Reading a nanobody interface with the antitoxin HigA

The target is an addiction module antidote protein of the HigA family, the antitoxin half of a bacterial toxin-antitoxin pair. The site spans several helices and the loops between them, offering hydrophobic side chains, charged groups and exposed backbone.

Target sequence: MKTEKIPPLHPGTILYDEFLHPLKISQNQIARDLGVSPRRINEIIHGKRSVTADTALRLSLYFGNSAQFWMGLQMDFDLDTAEDNSLEKLKAEVNPSKADTPQAMSQNGETAAAC

Starting nanobody: QVQLVESGGALVQPGGSLRLSCAASGFTDNNYHIRWYRQAPGKEREWVAGILISRGLISYEDSVEGRFTISRDDARNTVYLQMNSLKPEDTAVYYCAALYFGEWGSIYQYWGQGTQVTVSS

Co-folded model of the target and the binder:
């Protein structure tokens, strides 16, 4: 059974849909206020450019939320994208580590497999 | 747990005023929007006004700008919507909503129960 795959959510989608559009802030306005080029903002909003730590800090100073919010969105996007593109290949390539667990120490006995 | 409670809805004559309240509890910090929506009978819910709590950035839908004003009481964690020059077309159930922006990219949305505003002679 196969469910429809939702594309990974780019941080630029959240920036536009939840901050700029509802607050009536134009791309040019936020670029000026962040001290960055309008092209940087446009590319982030269209999913063509990642939110870097520098950009996350600028957005945090501007909106007052944490830089970790923005970096978390980017982290999730990067991981979701890599999973969609490569996870099955990586499962075939990576050998999970094994713990040497003496019998007396282990209550569970299972070593975590990949994922 | 986060809760939003609206109050202040009433019957009022055209040209009158009302103040709606949205009391927010359970947030651990100020990283959220409060947004006012309204829904008239037979219509879809529409955005009215909003405030980003962390910076106090406020915006209004065009048809209410100049008539409606958001204010806040941080000590009570309450956002107010002052509605002046009310018109029959402002009749609706008014909802307070919050969109919380947590660490590590988490986003949570909360809704109040709604408060009825009726503008009628």
């Amino acid at each position: 059974m196969k469910t429809e795959k939702i594309p990974p959510l780019h941080p630029g989608t959240i920036l536009y849909d939840e901050f700029l559009h509802p607050l009536k802030i134009s791309q040019n306005q936020i670029a000026r206020d962040l001290g960055v080029s309008p092209r940087r903002i446009n590319e982030i909003i269209h999913g063509k450019r990642s939110v870097t730590a520098d950009t996350a800090l600028r957005l945090s100073l501007y909106f007052g939320n944490s830089a970790q919010f923005w970096m978390g969105l980017q982290m999730d996007f990067d991981l979701d994208t890599a999973e969609d593109n490569s996870l099955e290949k990586l499962k075939a390539e990576v050998n999970p580590s094994k713990a040497d667990t003496p019998q007396a120490m282990s209550q569970n006995g299972e070593t975590a497999a990949a994922c | 747990q986060v809760q939003l409670v609206e109050s202040g809805g009433a019957l009022v004559q055209p040209g009158g005023s009302l103040r709606l309240s949205c009391a927010a509890s359970g947030f651990t910090d100020n990283n959220y929007h409060i947004r006012w929506y309204r829904q008239a009978p037979g219509k879809e819910r529409e955005w009215v006004a909003g405030i980003l709590i962390s910076r106090g950035l406020i915006s209004y839908e065009d048809s209410v700008e100049g008539r409606f004003t958001i204010s806040r009481d941080d000590a009570r964690n309450t956002v107010y919507l002052q509605m002046n020059s009310l018109k029959p077309e402002d009749t609706a159930v008014y909802y307070c909503a919050a969109l919380y922006f947590g660490e590590w990219g988490s986003i949570y949305q909360y809704w109040g129960q709604g408060t009825q505003v009726t503008v009628s002679s």

Every structure here is modeled, and every verdict on binding is a prediction drawn from those models, not a measurement. Residues are numbered sequentially along each chain, without an antibody scheme. Substitutions are always in the nanobody, and each mutant is built on and compared with the best design so far, the incumbent.

Should we expect R35->S, L57->K, F101->S and E103->R together to leave binding intact, or change it?

Result: The prediction is far worse, and the starting design stays. In CDR1, R35 forms a salt bridge with target E18 and hydrogen-bonds to its backbone; serine does neither. In CDR3, F101 lies against target E18, F19 and F69, while serine keeps only F69 and adds a bond to target N65. CDR2 position 57 moves from target L23 to I25, position 103 stays against target Q68, and the pose shifts. Losing R35 and F101 probably hurts, but we cannot apportion the blame.

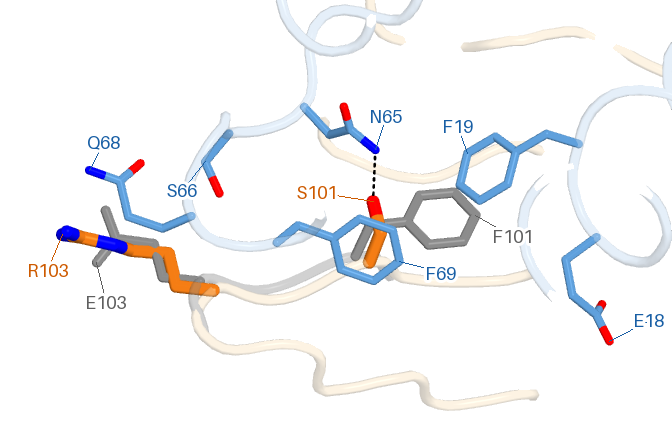
F101->S and E103->R near target E18, F19, N65, Q68 and F69, with old side chains gray, new ones orange and target residues blue. Throughout, dashed lines are the polar contacts of just the one model drawn; the text follows the consensus of the predictions, so the two can differ.

How does H33->Q, in CDR1, compare with the incumbent?

Result: It is predicted to outperform it, and becomes the incumbent. Glutamine keeps histidine's hydrogen bond to the backbone of target E18 but gives up contact with target F19, and binder L57 leaves target L23. A flexible amide may make that bond more comfortably, though the contacts alone do not explain the gain.

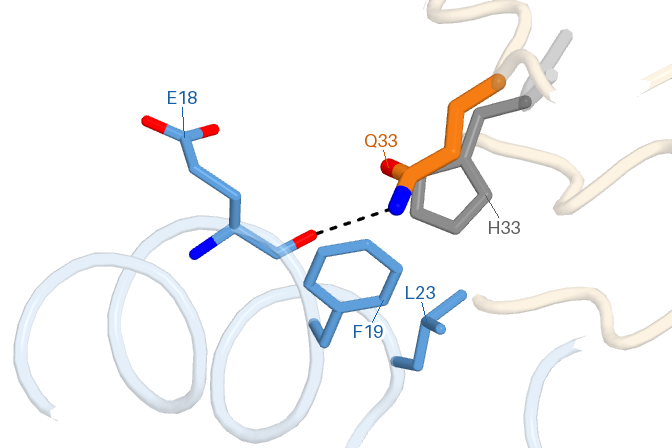
H33->Q beside target E18, F19 and L23.

Does R35->Q reduce the nanobody's hold on the target?

Result: Yes, the predicted hold is reduced, so arginine stays. Glutamine loses both the salt bridge and the backbone bond to target E18, and only grazes target P22. This single substitution suggests that the acidic site needs arginine's charge, its reach, or both.

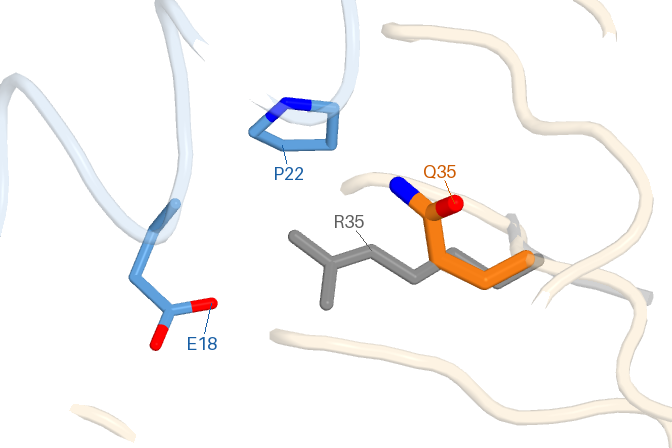
R35->Q with target E18 and P22.

Will I34->V, G102->D and E103->D leave binding intact, or change it?

Result: Predicted binding is about the same, and the incumbent stays. CDR1 position 34 has no lasting contact either way, and CDR3 position 102 merely brushes the target. D103 trades contact with target Q68 for a hydrogen bond to target S66. Binder R35 and W47 pick up target P22 and K24 respectively, while binder F101 leaves target E18 and binder W104 loses its backbone bond to target Q68. Gains and losses may cancel.

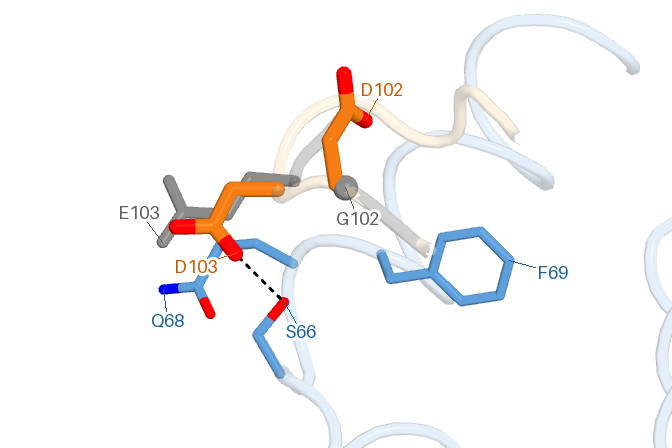
E103->D and G102->D near target S66, Q68 and F69.

How does E103->D fare on its own?

Result: It probably matches the incumbent, and is not kept. The shorter acid hydrogen-bonds to target S66 while still resting against target Q68. An added hydrogen bond need not pay, perhaps because both partners must give up water to form it.

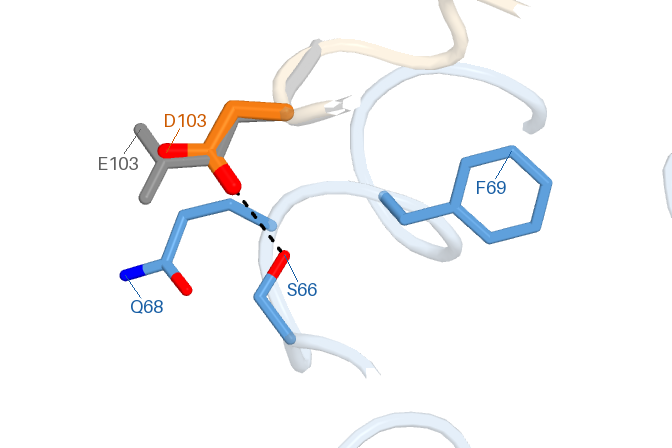
E103->D with target S66, Q68 and F69.

Do R35->G, R55->K and Y110->F loosen the hold?

Result: Yes, the modeled hold is far weaker, and none is kept. Glycine abandons target E18. In CDR2, R55 bonds to the backbones of target L61 and Y62; lysine bonds only to L61, though it lies along target Y62, F63 and G64. In CDR3, position 110 loses target T3 and E103 loses target Q68. We have seen that replacing R35 alone is costly, and the other substitutions may add to that.

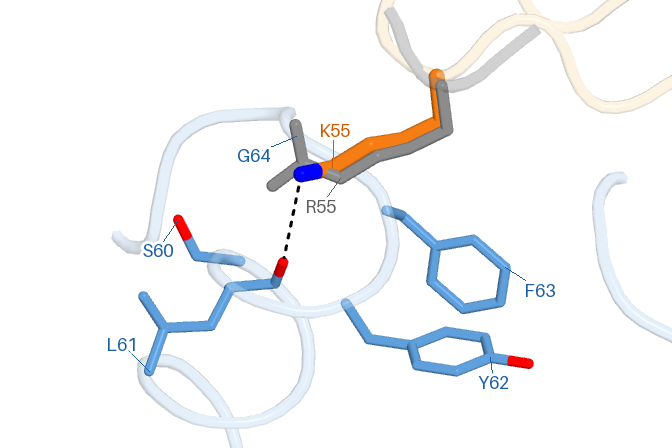
R55->K beside target L61, Y62, F63 and G64.

Should we expect G102->F to change binding?

Result: Yes, for the worse in the prediction, so glycine stays. Both residues only skim target F69, and framework W47 gains contact with target K24, so the contacts do not explain the loss. The bulky ring may suit this loop poorly.

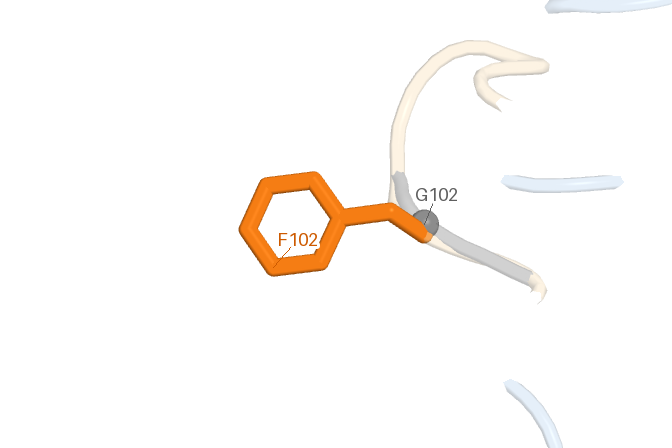
G102->F, with no target residue near enough to be drawn.

How does E103->R measure up to the incumbent?

Result: It probably matches it, and is set aside. Glutamate rests against target Q68, whereas arginine makes only glancing contact with target S66, Q68 and F69. Since reversing the charge matters so little, this position seems to contribute little electrostatically.

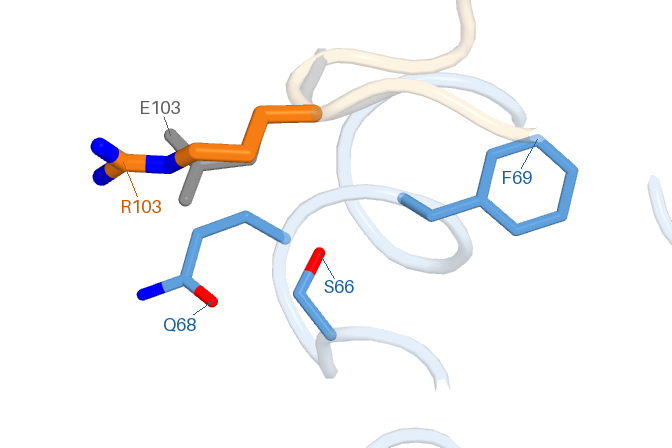
E103->R near target S66, Q68 and F69.

Do N31->H, I58->T and L99->A reduce the hold?

Result: No, the predicted hold becomes firmer, and all three are carried forward. In CDR1, histidine keeps asparagine's contact with target N65 and adds a hydrogen bond to the backbone of target G64. CDR2 position 58 has no stable contact before or after, and CDR3 position 99 lets go of target E18. Binder W47 now meets target K24, and binder L57 meets target L23 and I25. H31 is a plausible contributor, but this mutant does not isolate it.

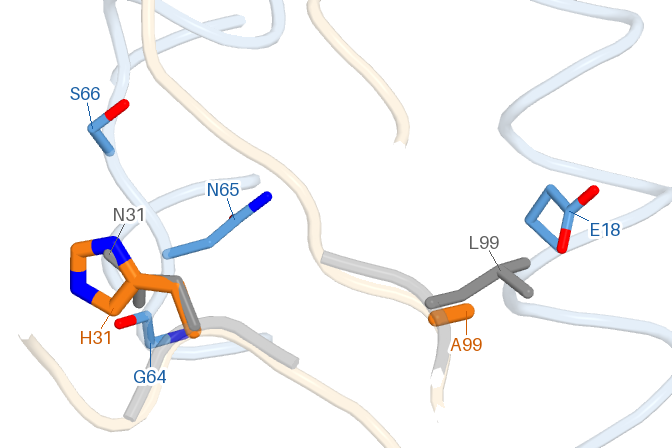
N31->H and L99->A with target E18, G64, N65 and S66.

Does G102->D alone leave binding intact?

Result: It is predicted to leave it about intact, and the incumbent stands. Aspartate brushes target S66 as well as F69. Binder I107 gains target E18, but binder E103 leaves target Q68, and binder W104 and G105 lose their backbone bonds to target Q68 and F69. CDR3 apparently can resettle at little net cost.

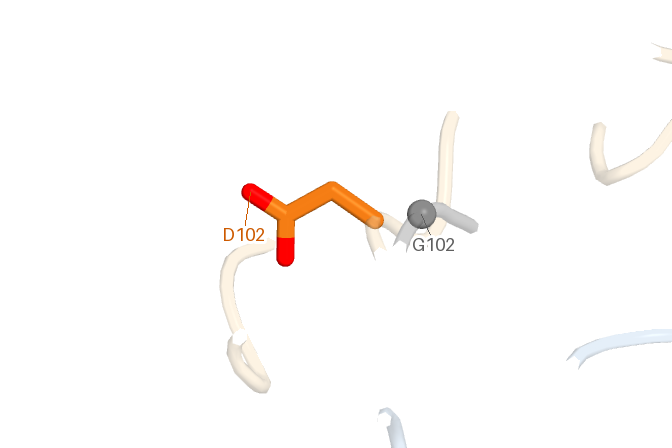
G102->D, with no target residue close enough to show.

How do G102->D, E103->D, S106->Y and Q109->N, all in CDR3, compare with the incumbent?

Result: Together they are predicted to outperform it, and this mutant takes over. D103 bonds to target S66, D102 remains peripheral, Y106 lightly touches target D76 as well as F69, and position 109 loses its faint contact with target E18. Binder I107 again gains target E18, and binder W104 and G105 again lose their backbone bonds. Neither aspartate helps alone in earlier mutants, so the gain may come from the other substitutions or from the combination.

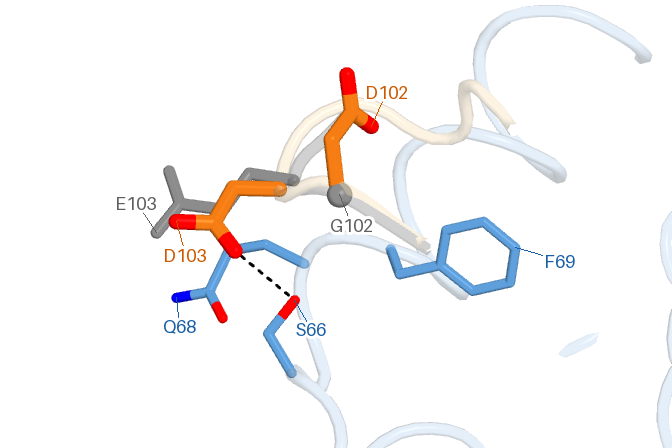
E103->D and G102->D beside target S66, Q68 and F69.

Do Q33->L, S54->Q and G105->Y weaken the hold?

Result: Yes, the prediction is far worse, and all are dropped. The nanobody finds no reliable placement, so we can read only the old contacts. Binder Q33 and S54, the latter in CDR2, bond to the backbones of target E18 and F63, and binder G105 sits just off target Q68, F69, G72 and L73. Leucine's side chain cannot hydrogen-bond, glutamine may be too long, and tyrosine may crowd the helix. Any of these could be responsible.

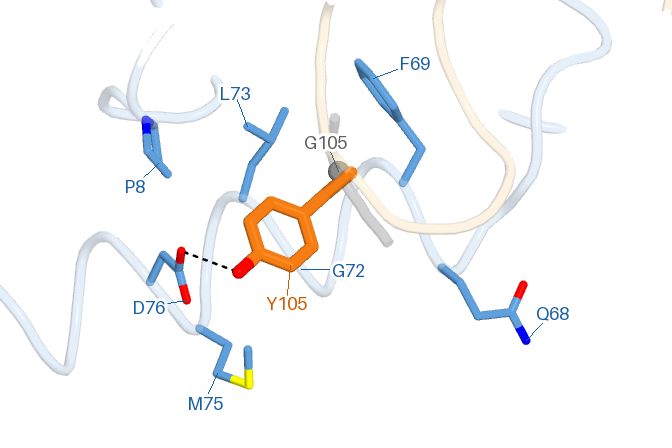
G105->Y among target Q68, F69, G72, L73 and D76.

Should we expect the reversion H31->N to change binding?

Result: Yes, predicted binding worsens, and histidine stays. In this incumbent the ring lies against target N65 and S66, whereas asparagine reaches only N65. Here the benefit of H31 is isolated, and its broader coverage of the target loop is a likely reason.

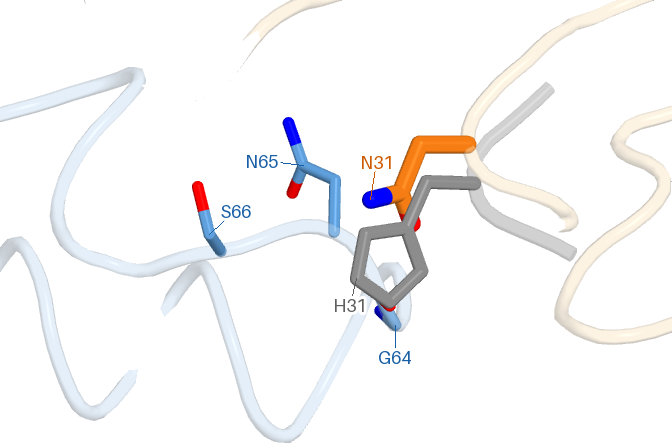
H31->N beside target G64, N65 and S66.

Where does F101->Y stand against the incumbent?

Result: Probably level with it, so phenylalanine stays. Tyrosine preserves the contacts with target E18, F19 and F69 and adds a hydrogen bond to E18. The shared aromatic ring appears to do the useful work.

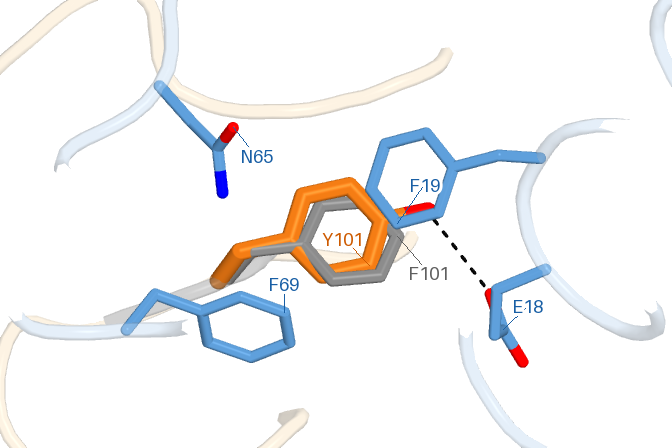
F101->Y with target E18, F19, N65 and F69.

Does S59->A, in CDR2, reduce the hold?

Result: No, the computed hold is about the same, and the incumbent remains. Alanine loses serine's bond to the backbone of target P22, keeps target L23 and adds target K24. That bond seems dispensable, or the new contact offsets it.

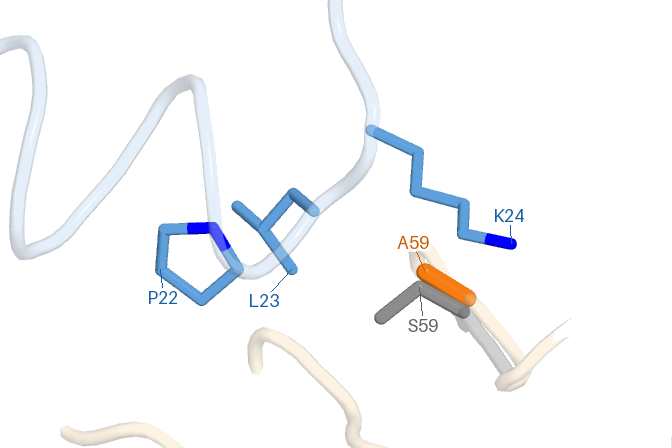
S59->A near target P22, L23 and K24.

Will H31->N, Q33->F, S54->P and Y106->S leave binding intact, or change it?

Result: They are predicted to change it for the worse, and none is kept. N31 loses target S66, and S106 no longer brushes target D76. F33 swaps the backbone bond to target E18 for contact with target P22 and L23. P54 still touches target G64 but cannot donate a bond to target F63, and binder R55 loses its bond to target Y62. New contacts from binder L52, R55 and D103 apparently do not compensate. Only H31->N has been shown to cost something alone.

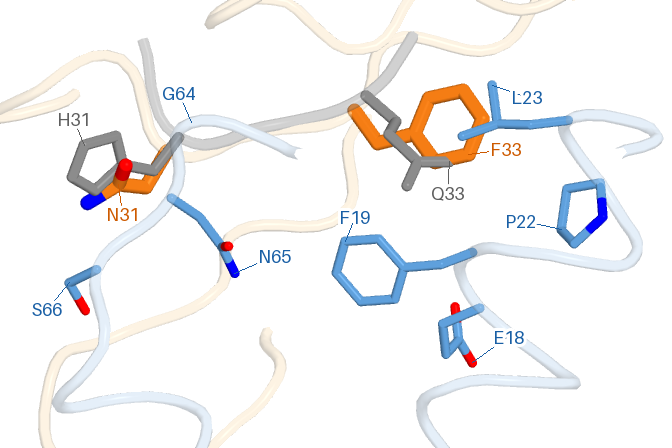
Q33->F and H31->N with target E18, P22, L23, N65 and S66.

The best design therefore carries N31->H, H33->Q, I58->T, L99->A, G102->D, E103->D, S106->Y and Q109->N. It is predicted to bind far better than the start, and its interface is modeled with confidence.

Final nanobody: QVQLVESGGALVQPGGSLRLSCAASGFTDNHYQIRWYRQAPGKEREWVAGILISRGLTSYEDSVEGRFTISRDDARNTVYLQMNSLKPEDTAVYYCAAAYFDDWGYIYNYWGQGTQVTVSS

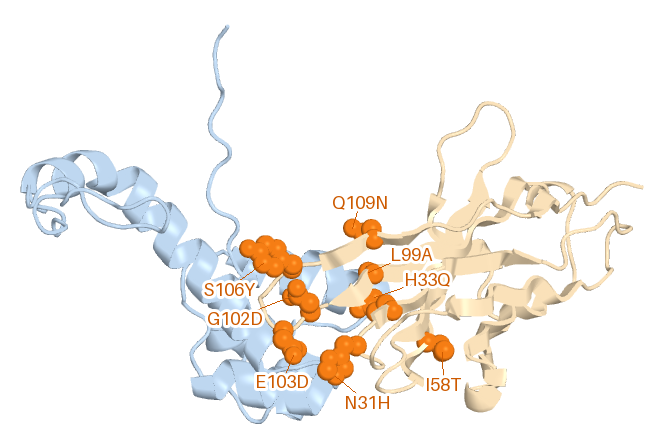
The whole final complex, target pale blue and nanobody pale orange, with side chains that differ from the start as orange spheres.

What does this target want from a binder? The predictions favor arginine at 35 to pair with target E18, glutamine over histidine at 33 to meet that residue's backbone, and histidine over asparagine at 31 against target N65 and S66. They appear to favor an aromatic ring at 101 over target F19 and F69, with phenylalanine and tyrosine serving about equally.

The modeled interface also rests on residues never changed alone. Binder S54 and R55 bond to the target backbone from L61 to F63, hydrophobic binder L52 and I107 cover target L23, F63, I14 and F69, and framework W47, Y60 and D62 engage target K24.

The predictions tolerate either charge at binder position 103, alanine at 59 and aspartate at 102. They argue against shortening and neutralizing R35 or placing phenylalanine at 102. More tentatively, since the evidence comes from combined substitutions, they disfavor hydrophobic residues at 33, replacing S54, and bulk at 105.